The target is a DUF3630 domain-containing protein from Colwellia, possibly just one domain of it: MLSKQHTINLISTIDNQITITFNTEWFQEDISTLSQLILSKIFHHQLKEKIIGADRENLRFTWQASEFLLNFDYYSQSCWVNAHDEVSQMTIPALHELLTASSSQ

The starting binder is a nanobody (VHH): QVQLVETGGGLVQPGGSLKLSCAASGSISSLLSMGWYRQAPGKQRELVATMVKEYALISEDSVKGRFTISRDNAKNTVYLQMNSLKPEDTAVYYCNAIRAGRVIEDYWGQGTQVTVSS

Backbone model:
Amino acid sequence: MLSKQHTINLISTIDNQITITFNTEWFQEDISTLSQLILSKIFHHQLKEKIIGADRENLRFTWQASEFLLNFDYYSQSCWVNAHDEVSQMTIPALHELLTASSSQ
Amino acid sequence: QVQLVETGGGLVQPGGSLKLSCAASGSISSLLSMGWYRQAPGKQRELVATMVKEYALISEDSVKGRFTISRDNAKNTVYLQMNSLKPEDTAVYYCNAIRAGRVIEDYWGQGTQVTVSS
């Protein structure tokens, strides 16, 4: 479930790509928990596809009619969100605002 | 905090038009998005169209070209113009707003019924 061992450290947008870091090193078995930590902040997201590779996991989801990929690369310890198409690139800044706000209600 | 009031629903013949309005009031300075969902009997609530910041996005291919979303910032109101209505557009239409201030807040209107029937 939610692990008190992993929390989001930094969220930054560089070249229209949202980079997410965590407080501690993570492993492939943590990706399920980490993805839920991130996606739970994205109100009304819909998970569309999950692709699991050797070093990477890609989750395609929609939010407010925009389409994004949440990506994990275990080897490089990388986590990032990018738009699935050019139309969705316009809402990356809004998604960044959503991810940096605290969930409460 | 934020109140959403929907108007404009009703009964209309196939091929007709309706314009829905959703007026927001209260602590609206941090609204990230305002948009429309619909829920037909026995179906899940689905996104129709939304304004994310200044960008208009239409969710379903079945409504693209027929529905248009717009916003009047002075009135804090979002409109859904529905043209060429079909029986399958029959649903309760709900306004939704997401506020992304210090915390994320999710607001819904009461819903307005749209019925497309001859």
């Amino acid at each position: 479930m939610l692990s008190k061992q992993h929390t989001i450290n930094l969220i930054s947008t560089i070249d229209n790509q949202i980079t997410i870091t965590f407080n501690t090193e993570w492993f492939q078995e943590d990706i399920s928990t980490l993805s839920q930590l991130i996606l739970s902040k994205i109100f009304h997201h819909q998970l569309k596809e999950k692709i699991i590779g050797a070093d990477r996991e890609n989750l395609r989801f929609t939010w407010q009619a925009s389409e994004f990929l949440l990506n994990f690369d275990y080897y490089s310890q990388s986590c990032w969100v990018n738009a699935h198409d050019e139309v969705s690139q316009m809402t990356i800044p809004a998604l960044h605002e959503l991810l940096t706000a605290s969930s409460s209600q | 905090q934020v109140q959403l009031v929907e108007t404009g629903g009703g009964l209309v013949q196939p091929g007709g038009s309706l314009k829905l309005s959703c007026a927001a009031s209260g602590s609206i300075s941090s609204l990230l998005s305002m948009g429309w969902y619909r829920q037909a009997p026995g179906k899940q609530r689905e996104l129709v169209a939304t304004m994310v910041k200044e960008y208009a996005l239409i969710s379903e291919d079945s409504v693209k070209g027929r529905f248009t979303i717009s916003r009047d910032n002075a009135k804090n109101t979002v409109y859904l113009q529905m043209n060429s209505l079909k029986p399958e557009d029959t649903a309760v239409y709900y306004c939704n707003a997401i506020r992304a201030g210090r915390v994320i807040e999710d607001y819904w209107g009461q819903g307005t019924q749209v019925t497309v029937s001859s």

The site on the target includes strand residue Trp63, loop residues Phe43, His44, Gln64 and Ala65, a helical stretch with Met90, Thr91, Ala94, Glu97 and Leu98, and the tail from Ala101 onward. The nanobody meets it with all three CDR loops and part of its framework. Numbering runs sequentially along each chain and follows no antibody scheme. All structures here are predicted, and every outcome is computed from them rather than measured. Each mutant is compared with the parent sequence, meaning the best design up to that point.

Leu57, in the binder's CDR2, rests against the target's Ala65. Is L57V likely to hurt the interaction? Yes, it is predicted to. Valine still touches Ala65, but the binder's framework loses the hydrogen bond from Tyr37 to target Gln64 and the contact of Trp108 with target His44. The shorter side chain may seat the binder less well.

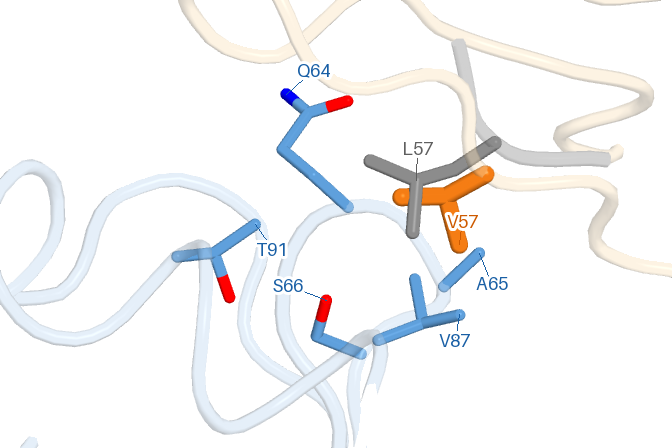
L57V near Gln64, Ala65 and Thr91, with the old side chain in gray, the new one in orange and target residues in blue. The close-ups each come from a single predicted structure, whose polar contacts are dashed; a bond that most other predictions lack is treated as absent in the text.

The binder's Leu32, in CDR1, lies on a largely hydrophobic patch formed by target Trp63, Ala94, Glu97 and Leu98. What is the verdict on L32A? Neutral, by prediction. Alanine only grazes Leu98, and the binder shifts. Its Thr50 and Leu47 let go of target Gln64 and Ala65, respectively, while its Ser33 and Tyr37 find target Phe43 and His44. The new contacts may offset the losses, and the parent sequence is kept.

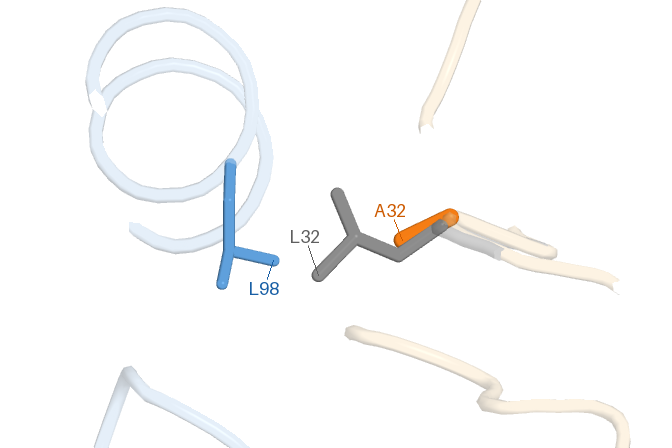
L32A beside target Leu98, with the old binder superimposed on the new pose.

With binder Leu32 still on that patch, what does L32I mean for target engagement? Probably stronger engagement, so L32I enters the parent sequence. Isoleucine touches target Trp63, Glu97 and Leu98, though not Ala94. The contacts alone do not explain the gain, but branching closer to the backbone may give a better fit at the same size.

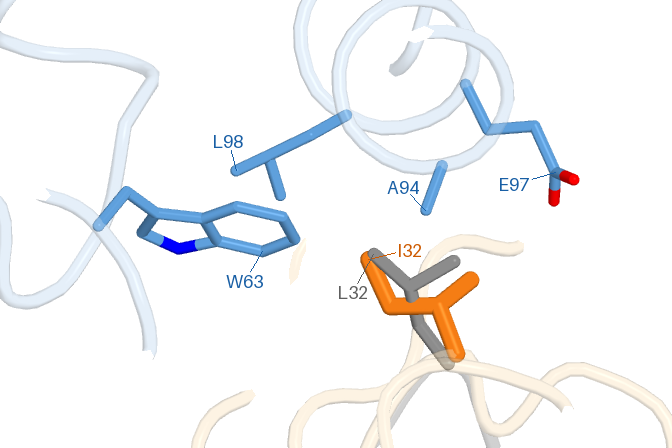
L32I among target Trp63, Ala94, Glu97 and Leu98.

Ser59, in the binder's CDR2, only brushes target Ala65. Would S59G be expected to harm the interaction? No, it probably stays the same, and the substitution is not kept. Glycine is equally peripheral, although binder Asp106 stops packing against target His44. The serine side chain seems to contribute little.

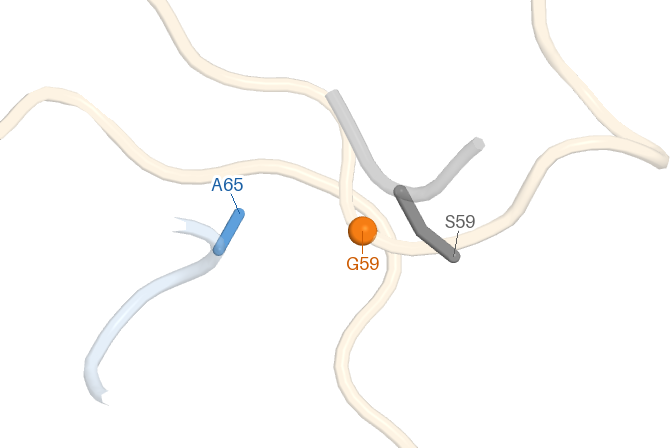
S59G next to target Ala65.

In the current parent sequence, Leu57 touches both Ala65 and Thr91 of the target. How should L57R be judged? It is predicted to be beneficial, and it is carried forward. Arginine lies against target Ala65 and Val87 and hydrogen-bonds to Ser66 and the backbone of Ala65. Its long stem probably preserves nonpolar contact while its tip reaches partners that leucine cannot bond with.

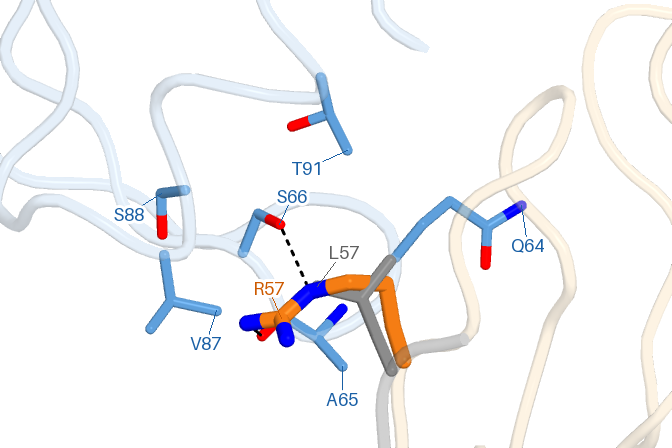
L57R with target Ala65, Ser66, Val87 and Thr91.

The binder's Ser33, in CDR1, hydrogen-bonds to target Gln64. What consequence does S33K have for engagement? Probably much weaker engagement. The mutant cannot be placed on the target with confidence, so its contacts are unknown. A long, charged lysine may not fit where a small hydroxyl group meets the target.

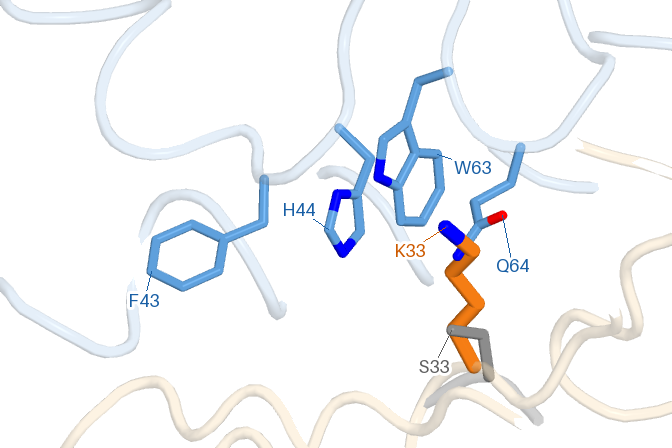
S33K near target Phe43, His44, Trp63 and Gln64, with the mutant overlaid on the earlier pose.

Binder Ile32 sits against target Trp63, Glu97 and Leu98. Is I32Y likely to weaken the interaction? Yes, the prediction is far worse, and no reliable arrangement of the complex emerges. Since alanine, leucine and isoleucine are all accommodated here, the likeliest explanation is that tyrosine's rigid ring is too large for the space.

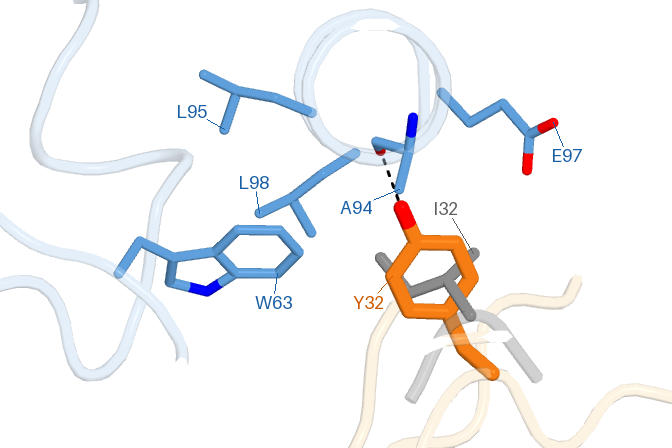
I32Y amid target Trp63, Ala94, Glu97 and Leu98.

Val52, in the binder's CDR2, nestles against target Trp63, Gln64 and Thr91. What is the verdict on V52M? Strongly detrimental, as modelled. Methionine touches the same residues, and binder Ile98 loses contact with target His44. That hardly explains so large a drop, though a longer, more flexible side chain may fit poorly where compact valine sits.

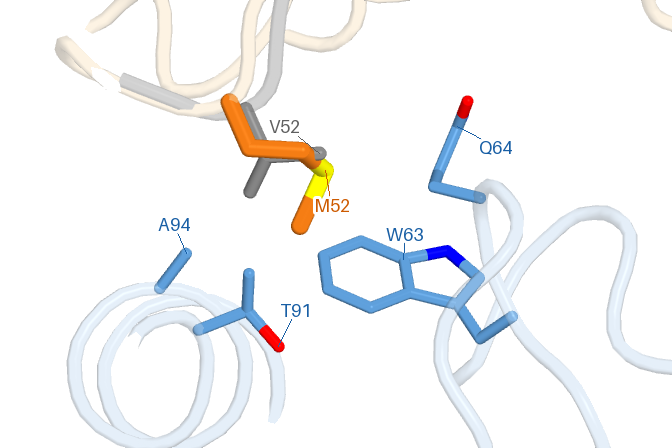
V52M against target Trp63, Gln64, Thr91 and Ala94.

The binder's Thr50, also in CDR2, packs against target Gln64. What does T50Q do to engagement? It probably weakens it greatly. Yet glutamine keeps the packing and forms a hydrogen bond to Gln64, and binder Lys53 gains contact with target Ala94. These contacts do not account for the result. Crowding is one possibility, and an added hydrogen bond evidently guarantees nothing.

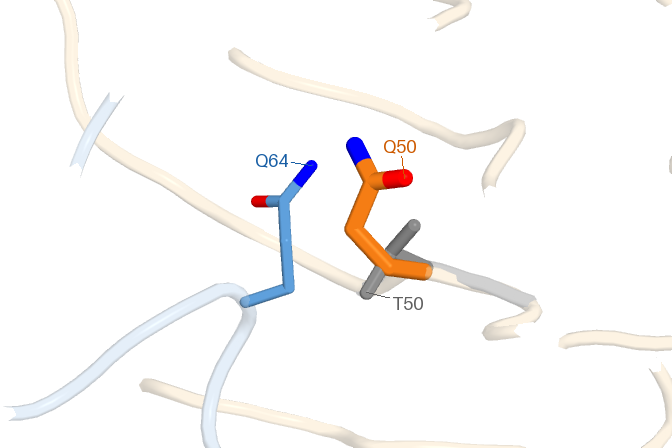
T50Q beside target Gln64.

Binder Arg57 touches target Ala65 and Val87 and bonds to Ser66 and the Ala65 backbone. Would R57T be likely to hurt? Yes, it is expected to hurt badly. Threonine gives up all of this for a hydrogen bond to the backbone of target Gln64. Together with the valine result, this suggests that short, branched side chains lack the reach this position needs.

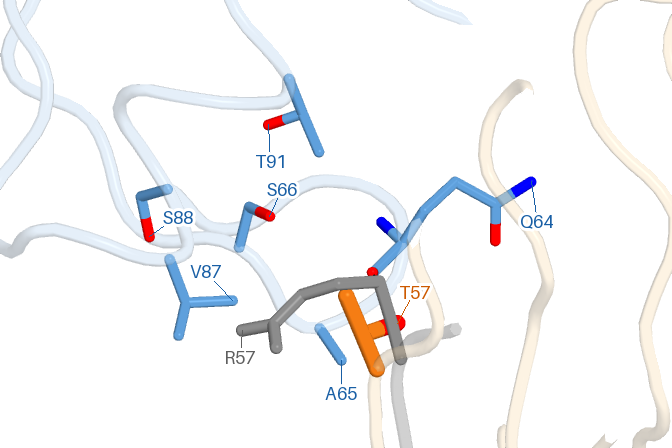
R57T near target Gln64, Ala65, Ser66 and Val87.

Arg102, in the binder's CDR3, makes only glancing contact with target Ala101 and Ser102. How does R102K fare? It is predicted to be neutral, so arginine stays. Lysine keeps the positive charge, and its backbone hydrogen-bonds to that of target Ser102. Such a bond needs no particular side chain, and the starting design has it with arginine.

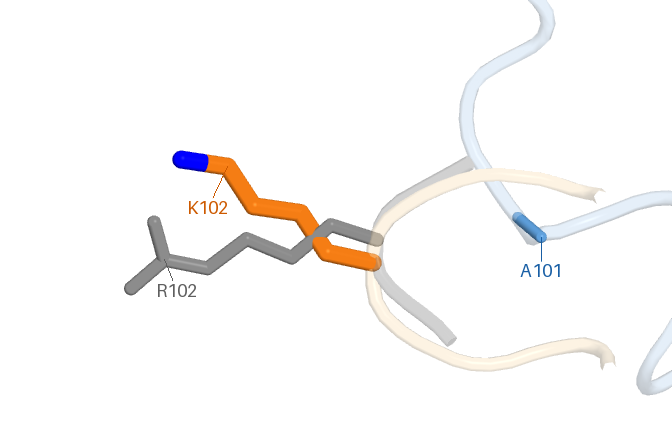
R102K close to target Ala101.

The binder's Ile104, in CDR3, packs against target Lys41, Phe43, Leu98 and Ala101. What follows for engagement from I104Q? Probably no change, and it is not adopted. Glutamine still touches Phe43 and Leu98 and hydrogen-bonds to the backbone of Lys41 and Phe43. Binder Thr50 and Ile98 also gain contacts with target Gln64, and binder Gly101 pairs its backbone with target Ser102. Polar bonds may be making up for lost hydrophobic packing.

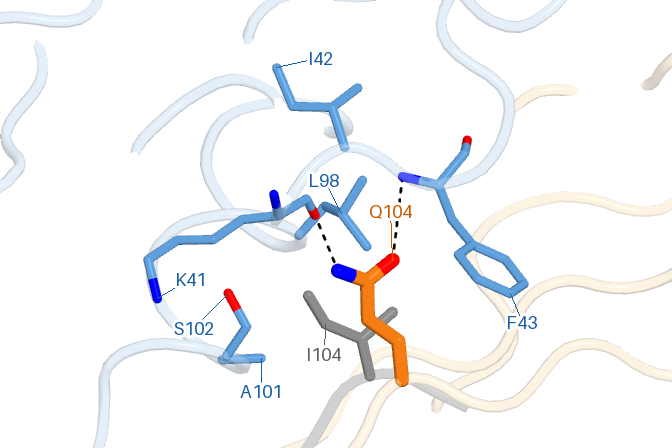
I104Q with target Lys41, Phe43, Leu98 and Ala101.

Starting again from binder Ile104 and the same neighbours, is I104K likely to damage the interaction? No, it should remain about the same, and the parent sequence stands. Lysine makes no lasting contact with the target. However, binder Thr50 and Ile98 again gain contacts with target Gln64, and binder Ala100 meets target Glu97. These may compensate, or isoleucine's packing may be worth less than it looks.

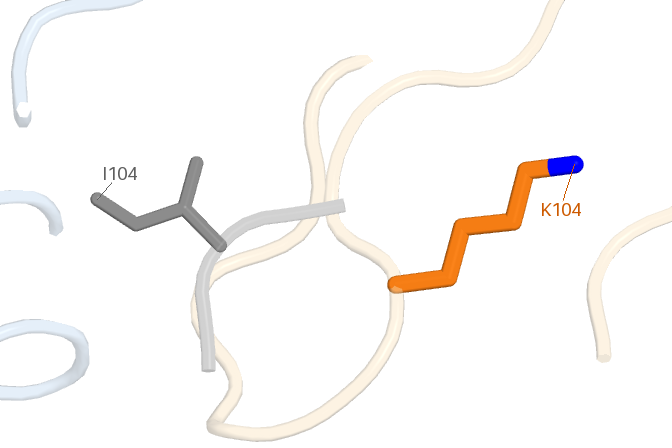
I104K, with the old binder superimposed on the new pose and no target residue near enough to draw.

Binder Arg102 still only skims target Ala101 and Ser102. What is the verdict on R102L? Neutral in the prediction, and it is not retained. Leucine just brushes Ala101. With arginine, lysine and leucine performing alike, neither charge nor hydrophobicity seems to matter much at this edge of the interface.

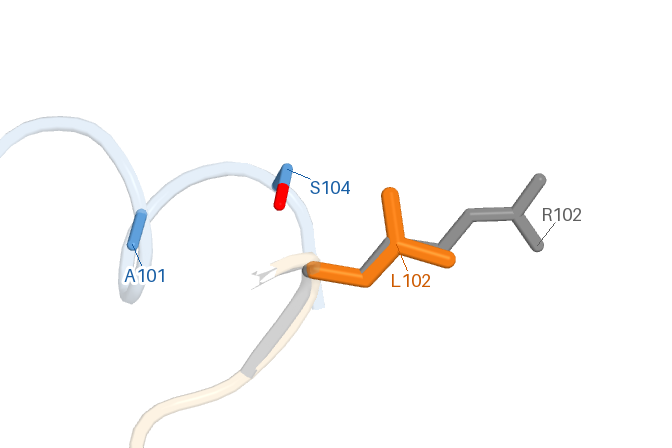
R102L near target Ala101 and Ser104.

Binder Ile104 remains against target Lys41, Phe43, Leu98 and Ala101. What consequence is predicted for I104R? Stronger engagement, and the substitution joins the parent sequence. Arginine keeps all those neighbours and adds target Ser102. It hydrogen-bonds to target Ser103 and the backbone of Leu98, Leu99 and Ala101, and pairs its own backbone with that of Ser102. Elsewhere, binder Ile32 and Lys53 reach target Ala94 and binder Thr50 bonds to target Gln64, though binder Ile98 leaves target His44.

The guanidinium group can donate hydrogen bonds in several directions, which suits the exposed carbonyls at the end of a helix. This apparently outweighs the like charge of target Lys41 nearby. Charge alone is an unlikely explanation, since lysine brings no gain.

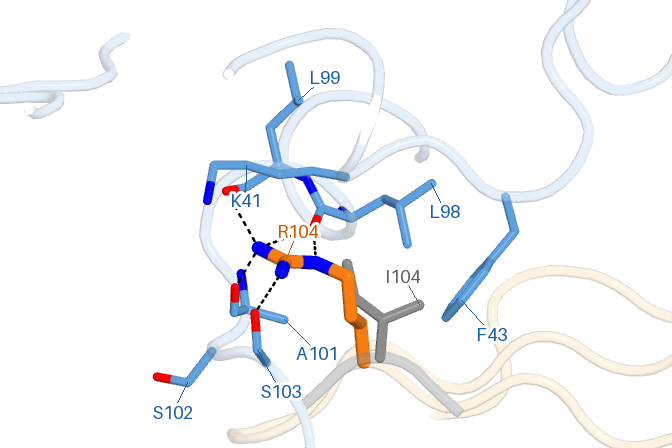
I104R among target Lys41, Phe43, Leu98, Leu99, Ala101, Ser102 and Ser103.

Binder Arg104 now packs on target Lys41, Phe43 and Leu98 and bonds to the helix end and tail. Is R104Y likely to hurt the interaction? Yes, severely, according to the model. Tyrosine touches target Phe43, Leu98 and Ser102 but makes none of the hydrogen bonds. Binder Ile32 and Lys53 also lose target Ala94, and binder Ile98 loses target Trp63. Ring packing seems unable to replace arginine's polar network.

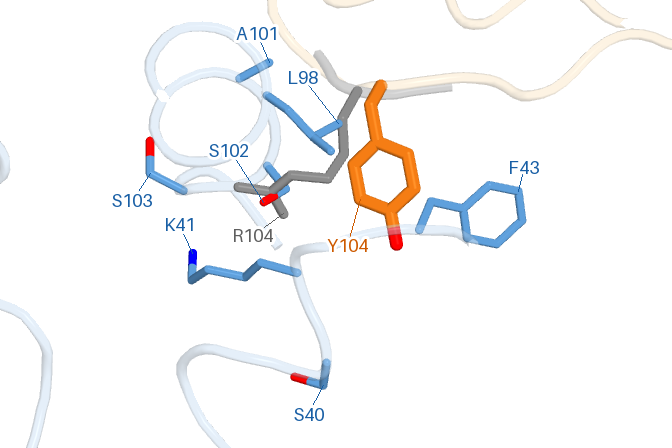
R104Y with target Lys41, Phe43, Leu98, Ser102 and Ser103.

Tyr55, in the binder's CDR2, leans on target Met90. What is the verdict on Y55N? Predicted to be highly detrimental, with no trustworthy docking of the mutant. Aromatic rings pair well with methionine, and a small, polar asparagine probably cannot cover that surface, although an effect on the loop's shape is also possible.

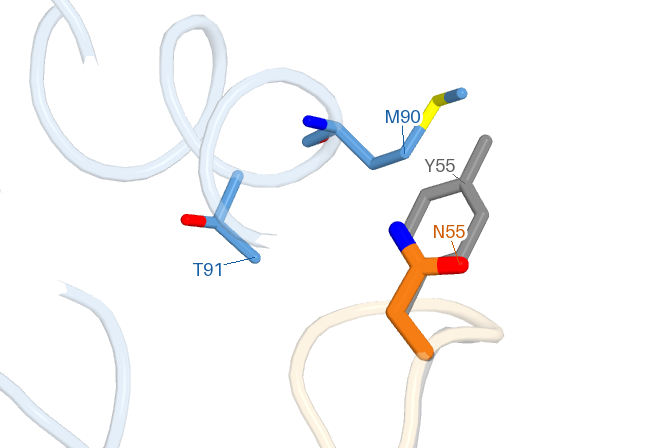
Y55N near target Met90 and Thr91, with the mutant overlaid on the earlier pose.

The best design overall is L32I+L57R+I104R. It is predicted to be far better than the starting nanobody, and its interface is modelled with confidence.

Its sequence is: QVQLVETGGGLVQPGGSLKLSCAASGSISSLISMGWYRQAPGKQRELVATMVKEYARISEDSVKGRFTISRDNAKNTVYLQMNSLKPEDTAVYYCNAIRAGRVREDYWGQGTQVTVSS

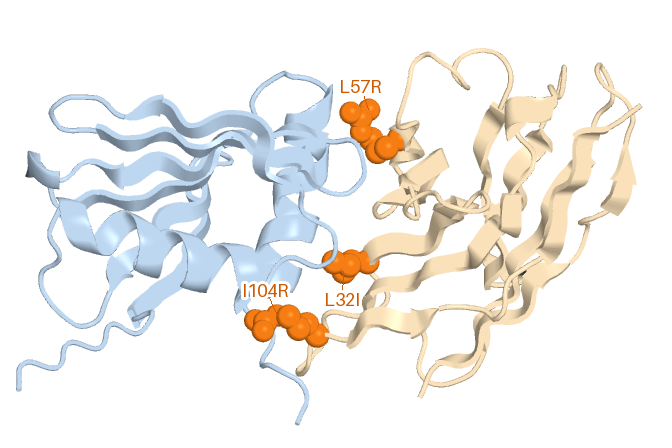
The whole final complex, with the target in pale blue, the binder in pale orange and the side chains that differ from the start as orange spheres.

For this target, the predictions favor a close-fitting centre flanked by long side chains that can both pack and hydrogen-bond. At the centre, binder position 32 does best with isoleucine against target Trp63 and Leu98, and compact Ser33, Thr50 and Val52 suit the area around target Gln64. On the flanks, arginine is preferred at binder position 57, reaching target Ala65, Ser66 and Val87, and at position 104, bonding to the helix end and tail. Binder Tyr55 is best left aromatic against target Met90. The modelled interface also retains the salt bridge from binder Lys53 to target Glu97 and the bond from binder Asp106 to target His44, though neither binder residue is tested by substitution.

Binder positions 59 and 102 appear tolerant and offer no gain with the residues tried. The predictions argue against larger side chains at binder positions 32, 33, 50 and 52, short branched ones at 57, a small polar one at 55, and tyrosine in place of arginine at 104.